The target is L-serine ammonia-lyase from Campylobacterales, or possibly one domain of it: MSNLSICKIGIGPSSSHTLGPLIAGNRFCELIAPKLESIAHITITLYGSLSLTGRGHLSDKAILWGLENLHAKTITKDLQAATLARVYDTKQLNLCGTKLIPFDSSSDIIFSDEFLPQHENALRIEAFSAQGAKVTSCTYFSIGGGFVKMSKS

The starting binder is an 88-residue miniprotein: NNEEELEALKERAEELEQQIMEVFEELAEEEAKKGNMLVMAIEEFPGTADFNLRVFRQDGGEIEDERLTELKEQLQEVYRQIQAIEAQ

The two are predicted to dock like this:
Amino acid sequence: MSNLSICKIGIGPSSSHTLGPLIAGNRFCELIAPKLESIAHITITLYGSLSLTGRGHLSDKAILWGLENLHAKTITKDLQAATLARVYDTKQLNLCGTKLIPFDSSSDIIFSDEFLPQHENALRIEAFSAQGAKVTSCTYFSIGGGFVKMSKS
Amino acid sequence: NNEEELEALKERAEELEQQIMEVFEELAEEEAKKGNMLVMAIEEFPGTADFNLRVFRQDGGEIEDERLTELKEQLQEVYRQIQAIEAQ
């Protein structure tokens, strides 16, 4: 009987689809910390393999956990669930763990059919002011964690 | 003409972007032997051709690599030239 937990969090085939997006969220929080007061809205775009294999699954959730400043070594199931309840049930994101903003995953997470140049595991996080001006945009690519690619040697 | 120049610049940008990805993959292969994941972050600044390129290990440590620095500088110049033509 197959094991439903075949993918290890942060190791193997899922590390670039789970740990990478989590880290991207964490790095984005560090990037925007000095300007957090001016940020009212966040969008997330998943490209390539992250879009195709991560639809409605861990990649999109891992970004949300990372954006609430949850880290791989300390995150718990209760913390994971709290983030998801906040986002899905109340349409809010506790950005960087300190600023509650409106967030609707159905419209603010975009699964693009487009591949960004030359890499399967790309995602973009963009921050906007209350007036809709783009404050920052950062694109993240991830590889590694015991698996670089699912390629044959 | 400007159309031909713009197309050549866009092709050059794609070549540099591909080379950046190749260096990143090489760094990631080296770090994977240690069990580390790498994340490359490309920050864009609205209204400019400027960008930052940084590479992080999963533990938060940042990698500095001379090849990436040189490629980033070349790509920055190409983006500046594209922007200048498109602003005409």

The site is an exposed target strand, T136 to I143, and a neighbouring helical surface bearing L19, G20, I23, R27 and L31. The binder's first strand pairs with the target strand through backbone hydrogen bonds from L38, M40, I42 and E44, while its first helix lies against target F141 and I143. All structures and outcomes here are computed, and none has been tested by experiment. Each variant is compared with the parent sequence, the best design up to that point.

Binding affinity following F24->H + M40->L is predicted to be lower. Binder H24, in the first helix, still meets target F141 and I143, and L40 keeps its backbone bond and side-chain contact with F141. A few contacts form at the strand's far end, but binder N36 loses its backbone bond to target G145. Polar histidine or branched leucine may fit this hydrophobic patch less well.

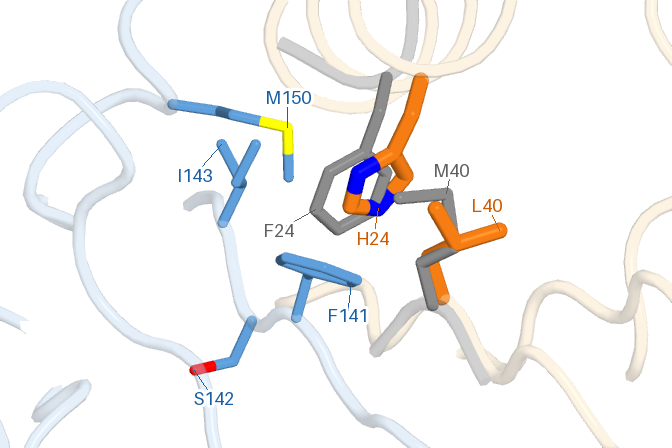
F24->H + M40->L beside target F141 and I143, with old side chains in gray, new ones in orange and target residues in blue. Only one of the repeated predictions is pictured each time, with dashes for its possible hydrogen bonds; the text goes by what most predictions agree on, which may be fewer bonds.

The E44->M + F56->Y variant is predicted to show much weaker binding than the parent sequence. Binder M44 retains the backbone bond to target S137 but cannot form glutamate's salt bridge with R124. On the binder's second strand, Y56 rests against target R27 as phenylalanine did. The lost charge pair is a plausible cause, although the added hydroxyl may also matter.

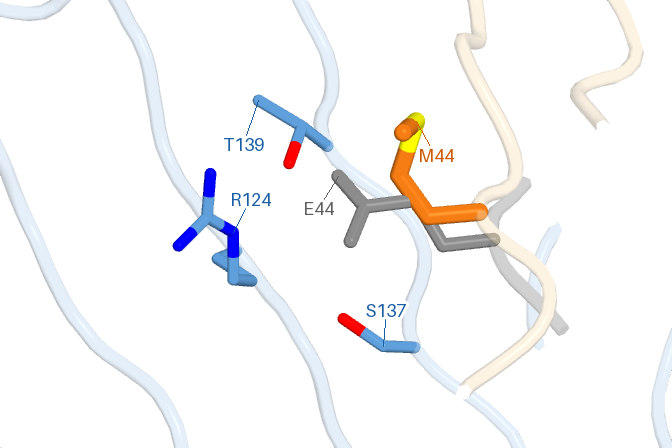
E44->M near target R124, S137 and T139.

Against the target, the A28->V + I42->P variant performs far worse in the prediction. It has no reliable bound position. Binder A28 sat against target I143, and I42 bonded to the backbone of T139 while touching F141. Proline lacks an amide hydrogen and fits poorly within a paired strand, making it the likelier culprit, though valine could also crowd the helix contact.

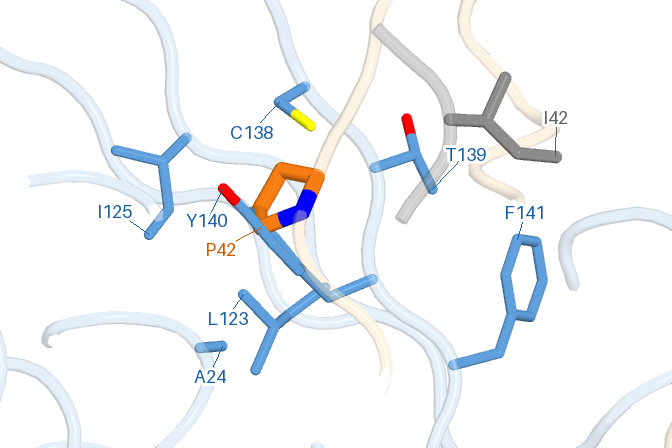
I42->P, laid onto the parent's pose, near target T139, Y140 and F141.

Predicted affinity following L38->F + E43->F falls sharply. The binder is no longer placed with confidence. Its L38 had paired with target I143, and its E43 had lain against L31. Either ring may be too bulky for the paired strand.

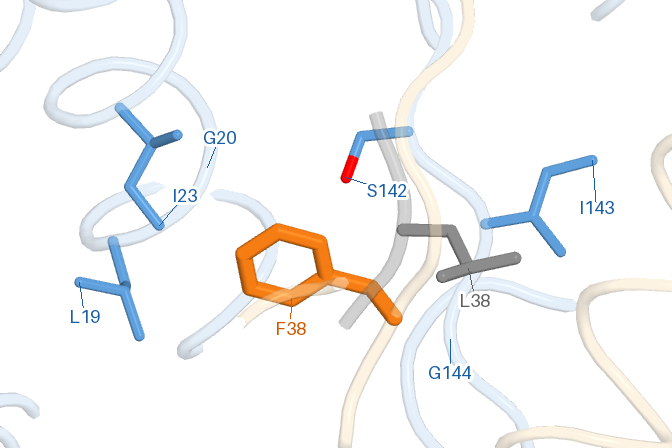
L38->F near target L19, I23 and I143.

The A41->Q + Q58->S variant is expected to bind more strongly than the parent sequence. Binder A41 merely touched target Y140, whereas the longer Q41 both touches it and hydrogen-bonds to it. Loop position 58 only grazes target L19 and I23, before and after. The binder shifts, bringing its E43 against target C138 and giving up the bond from its N36 to G145. The new hydrogen bond is the most evident explanation, but the edits are not tested separately. Both are carried forward.

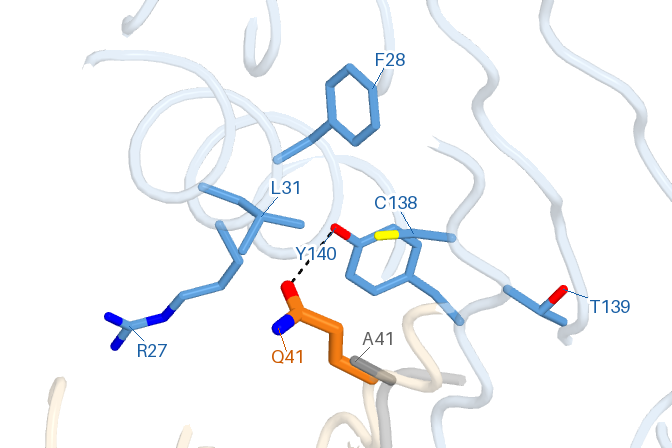
A41->Q near target R27, C138 and Y140.

Against the target, the M40->Y + Q41->A variant is modelled to perform worse. Binder Y40 keeps methionine's contacts with target F141, but the return to alanine removes the hydrogen bond to Y140. Binder L38 also loses its backbone bond to target I143, and E25 and E43 lose contact with I143 and C138, respectively. This agrees with a useful role for Q41, though tyrosine's bulk could equally disturb the pairing.

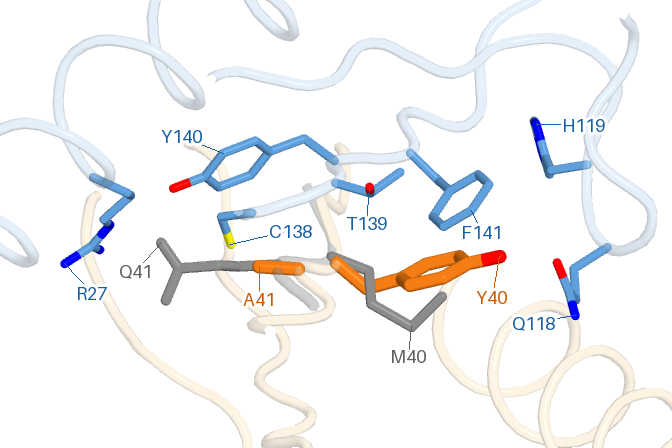
M40->Y + Q41->A near target H119, Y140 and F141.

Computed affinity following E43->D + E44->S turns out lower. Binder D43 still touches target L31 and C138, and S44 preserves the backbone bond to S137. The salt bridge to target R124 is already absent from this parent sequence, so the contacts do not explain the decline.

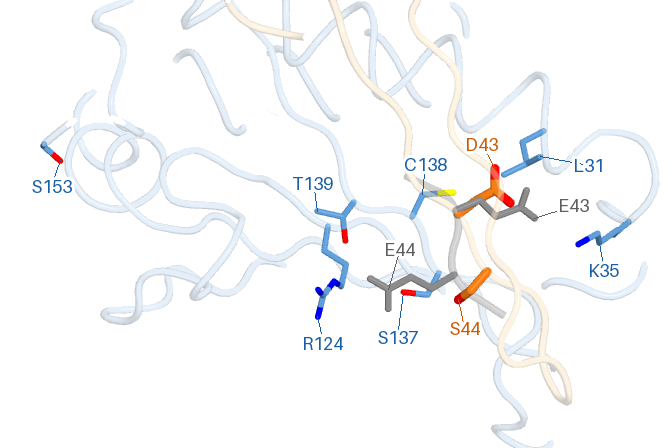
E43->D + E44->S near target L31, R124, S137 and C138.

The M37->Q + F51->K variant is expected to bind on par with the parent sequence. In the loop before the pairing strand, binder Q37 keeps methionine's contacts with target S16, L19 and G20. It adds hydrogen bonds to S15 and S142 and to the backbone of S16 and I143. Binder position 51 has no lasting target contact with either residue. The new bonds may only repay the cost of taking a polar group out of water. Neither edit is kept.

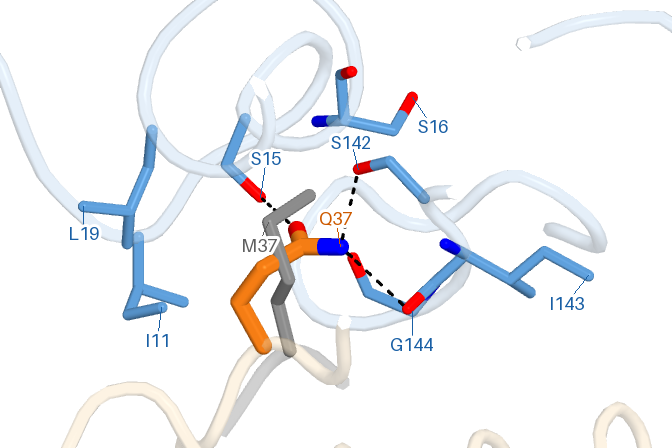
M37->Q among target S15, S16, L19, S142 and I143.

Against the target, the F24->V + E43->Q variant is predicted to perform better. Binder F24 lay on target F141 and I143, while the smaller V24 only brushes I143. Q43 retains glutamate's contacts with target L31 and C138 without its charge. As the binder shifts, its helix residues M21, E25 and A28 lose contacts with the F141 and I143 patch, while its M37, V39 and Q41 gain target S142, G20 and C138, respectively. Removing the ring may let the strand settle closer, and a neutral amide may suit these mostly nonpolar neighbours. Both edits enter the parent sequence.

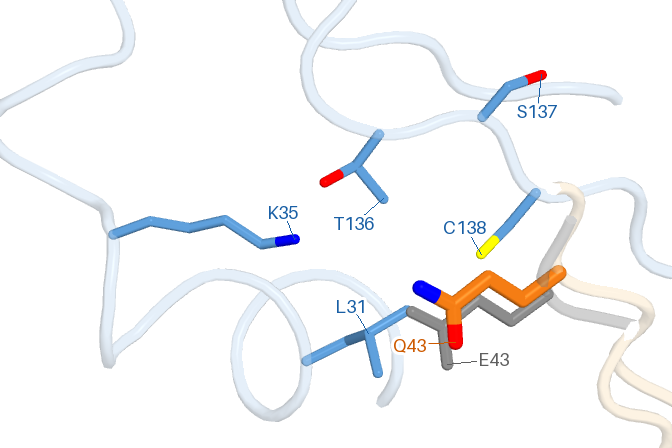
E43->Q near target L31, K35 and C138.

Binding affinity following E7->A + I42->V is predicted to be essentially unchanged. Binder position 7, in the first helix, stays clear of the target. V42 is branched like isoleucine and preserves both the backbone bond to target T139 and the contact with F141. Binder G60 loses a hydrogen bond to target R27 at little apparent cost. The parent sequence stands.

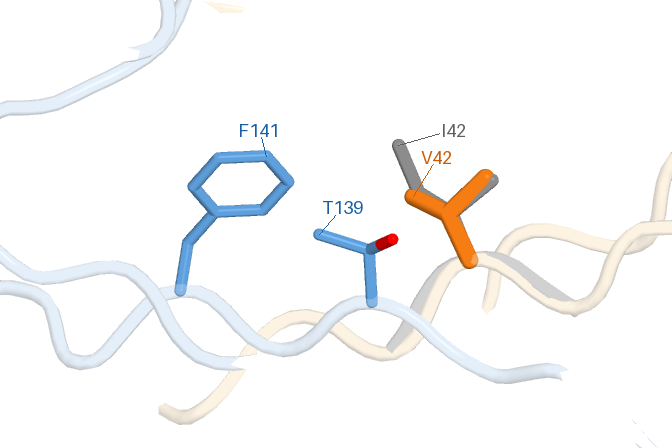
I42->V beside target T139 and F141.

The M40->K + Q43->L variant is predicted to bind far more weakly than the parent sequence. No dependable complex emerges. Lysine puts a charge where binder M40 lay on target F141, and leucine puts a branched side chain where Q43 met L31 and C138. Burying the charge seems the greater liability, but either edit could be responsible.

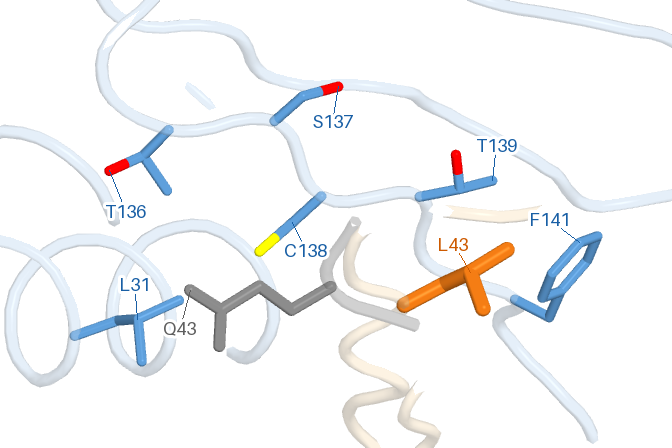
Q43->L, laid onto the parent's pose, near target L31, S137 and C138.

Against the target, the V24->A + M37->G variant fares worse in the model. Binder position 24 still only skims target I143. M37, however, filled a recess lined by target S15, S16, L19, G20, S142 and I143, and glycine leaves only faint contacts with I143, G146 and F147. Binder M21, A28 and S58 pick up contacts, but these probably cannot make up for an empty recess and a more flexible loop.

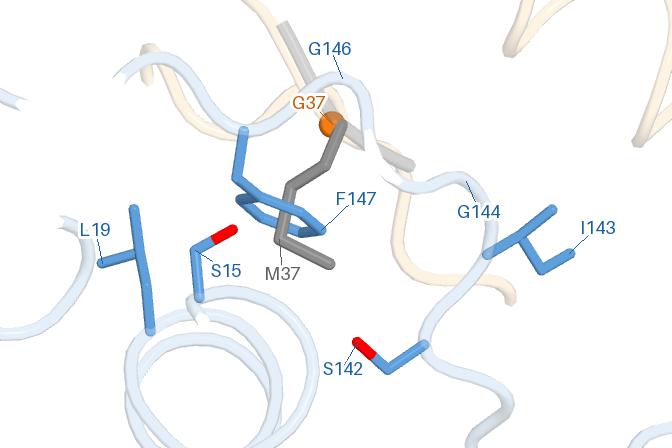
M37->G near target S15, L19, S142 and I143.

Predicted affinity following E11->A + I42->V stays about the same. Binder helix position 11 makes no persistent target contact, and V42 again reproduces isoleucine's interactions with target T139 and F141. The extra methyl group of isoleucine appears dispensable. Neither edit is adopted.

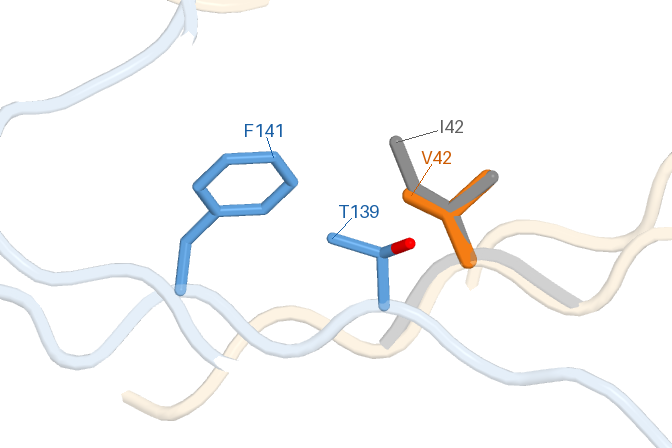
I42->V next to target T139 and F141.

The E17->D + I42->V variant is expected to bind about as well as the parent sequence. In the binder's helix, D17 comes just within reach of target Q118, which E17 did not steadily touch, and M21 gains H119. V42 loses contact with target F141 this time but holds the bond to T139, suggesting that the backbone matters more here. The parent sequence is retained.

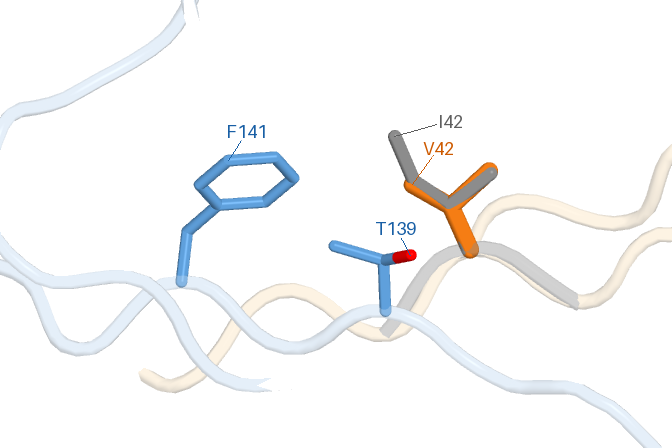
I42->V with target T139 and F141.

Against the target, the L38->Y + Q43->N variant is computed to perform far worse. Its placement is too uncertain to assign contacts. Binder L38 had paired with target I143, and Q43 had reached L31 and C138. Asparagine may be too short, but the result echoes the earlier variant with a ring at position 38.

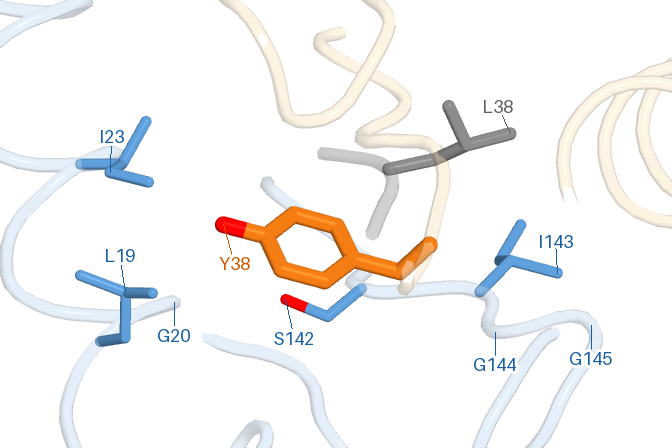
L38->Y near target L19, I23, I143 and G144.

Modelled affinity following E14->R + I85->L is about level with that of the parent sequence. These positions lie in the binder's first and second helices, and neither engages the target before or after. Even a charge reversal seems tolerated away from the site. The edits are not carried forward.

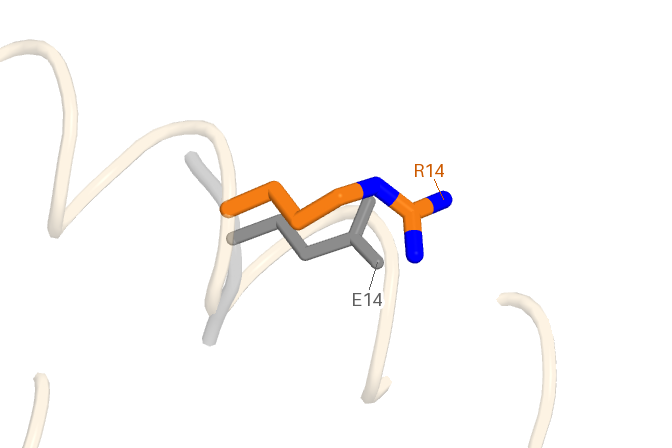
E14->R, with no target residue close enough to be drawn.

The M40->N + I42->V variant is expected to show much weaker binding than the parent sequence. The model finds no convincing pose, where binder M40 and I42 had paired with target F141 and T139. Since V42 is tolerated in other variants, suspicion falls on N40. Short, polar asparagine is a poor strand former and would cover little of the F141 ring.

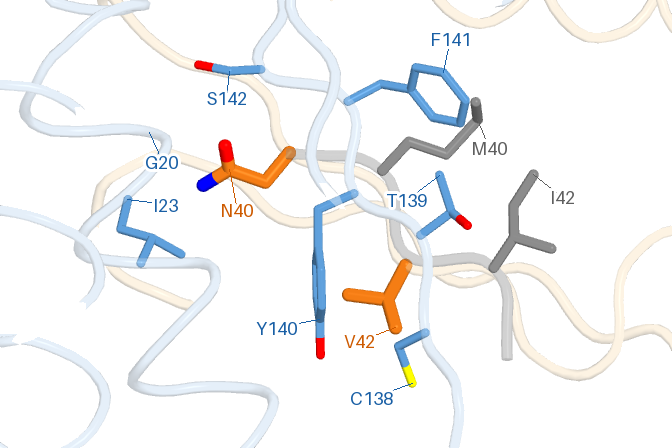
M40->N + I42->V, laid onto the parent's pose, near target T139, Y140 and F141.

Against the target, the L38->Y + E44->Y variant performs far worse in the prediction. The edits fall at opposite ends of the binder's pairing strand, which had bonded to target I143 and S137, and no trustworthy complex remains. Every variant with a ring at position 38 behaves this way, which points to crowding there, although each carries a second edit.

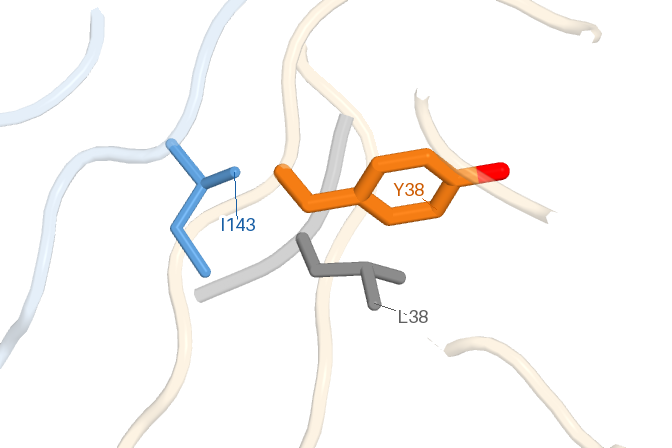
L38->Y beside target I143.

The best design overall carries F24->V + A41->Q + E43->Q + Q58->S and is predicted, with a confidently modelled interface, to bind far better than the start: NNEEELEALKERAEELEQQIMEVVEELAEEEAKKGNMLVMQIQEFPGTADFNLRVFRSDGGEIEDERLTELKEQLQEVYRQIQAIEAQ

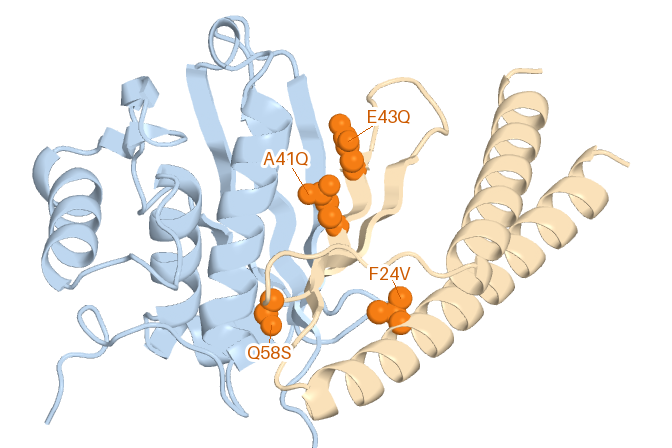
The final complex, with the target in pale blue, the binder in pale orange and side chains that differ from the start as orange spheres.

The predictions favor a binder that extends the target's sheet, with positions 38, 40, 42 and 44 bonding to the backbone of target I143, F141, T139 and S137. Along that binder strand they favor leucine at 38, flexible, nonpolar methionine at 40 over target F141, isoleucine or valine at 42, and glutamate at 44. On its other face, V39 meets target G20, I23 and Y140, while glutamines at 41 and 43 reach Y140, C138 and L31.

Binder position 37 appears to need a long side chain, methionine or glutamine, to fill the recess by target L19. Binder F56 and G60 meet target R27, and valine suffices at 24. The predictions argue against proline in the pairing strand, aromatic rings at 38, charged or short polar residues at 40, and glycine at 37. These preferences are inferred from paired edits, and the substitutions tried away from the interface make little predicted difference.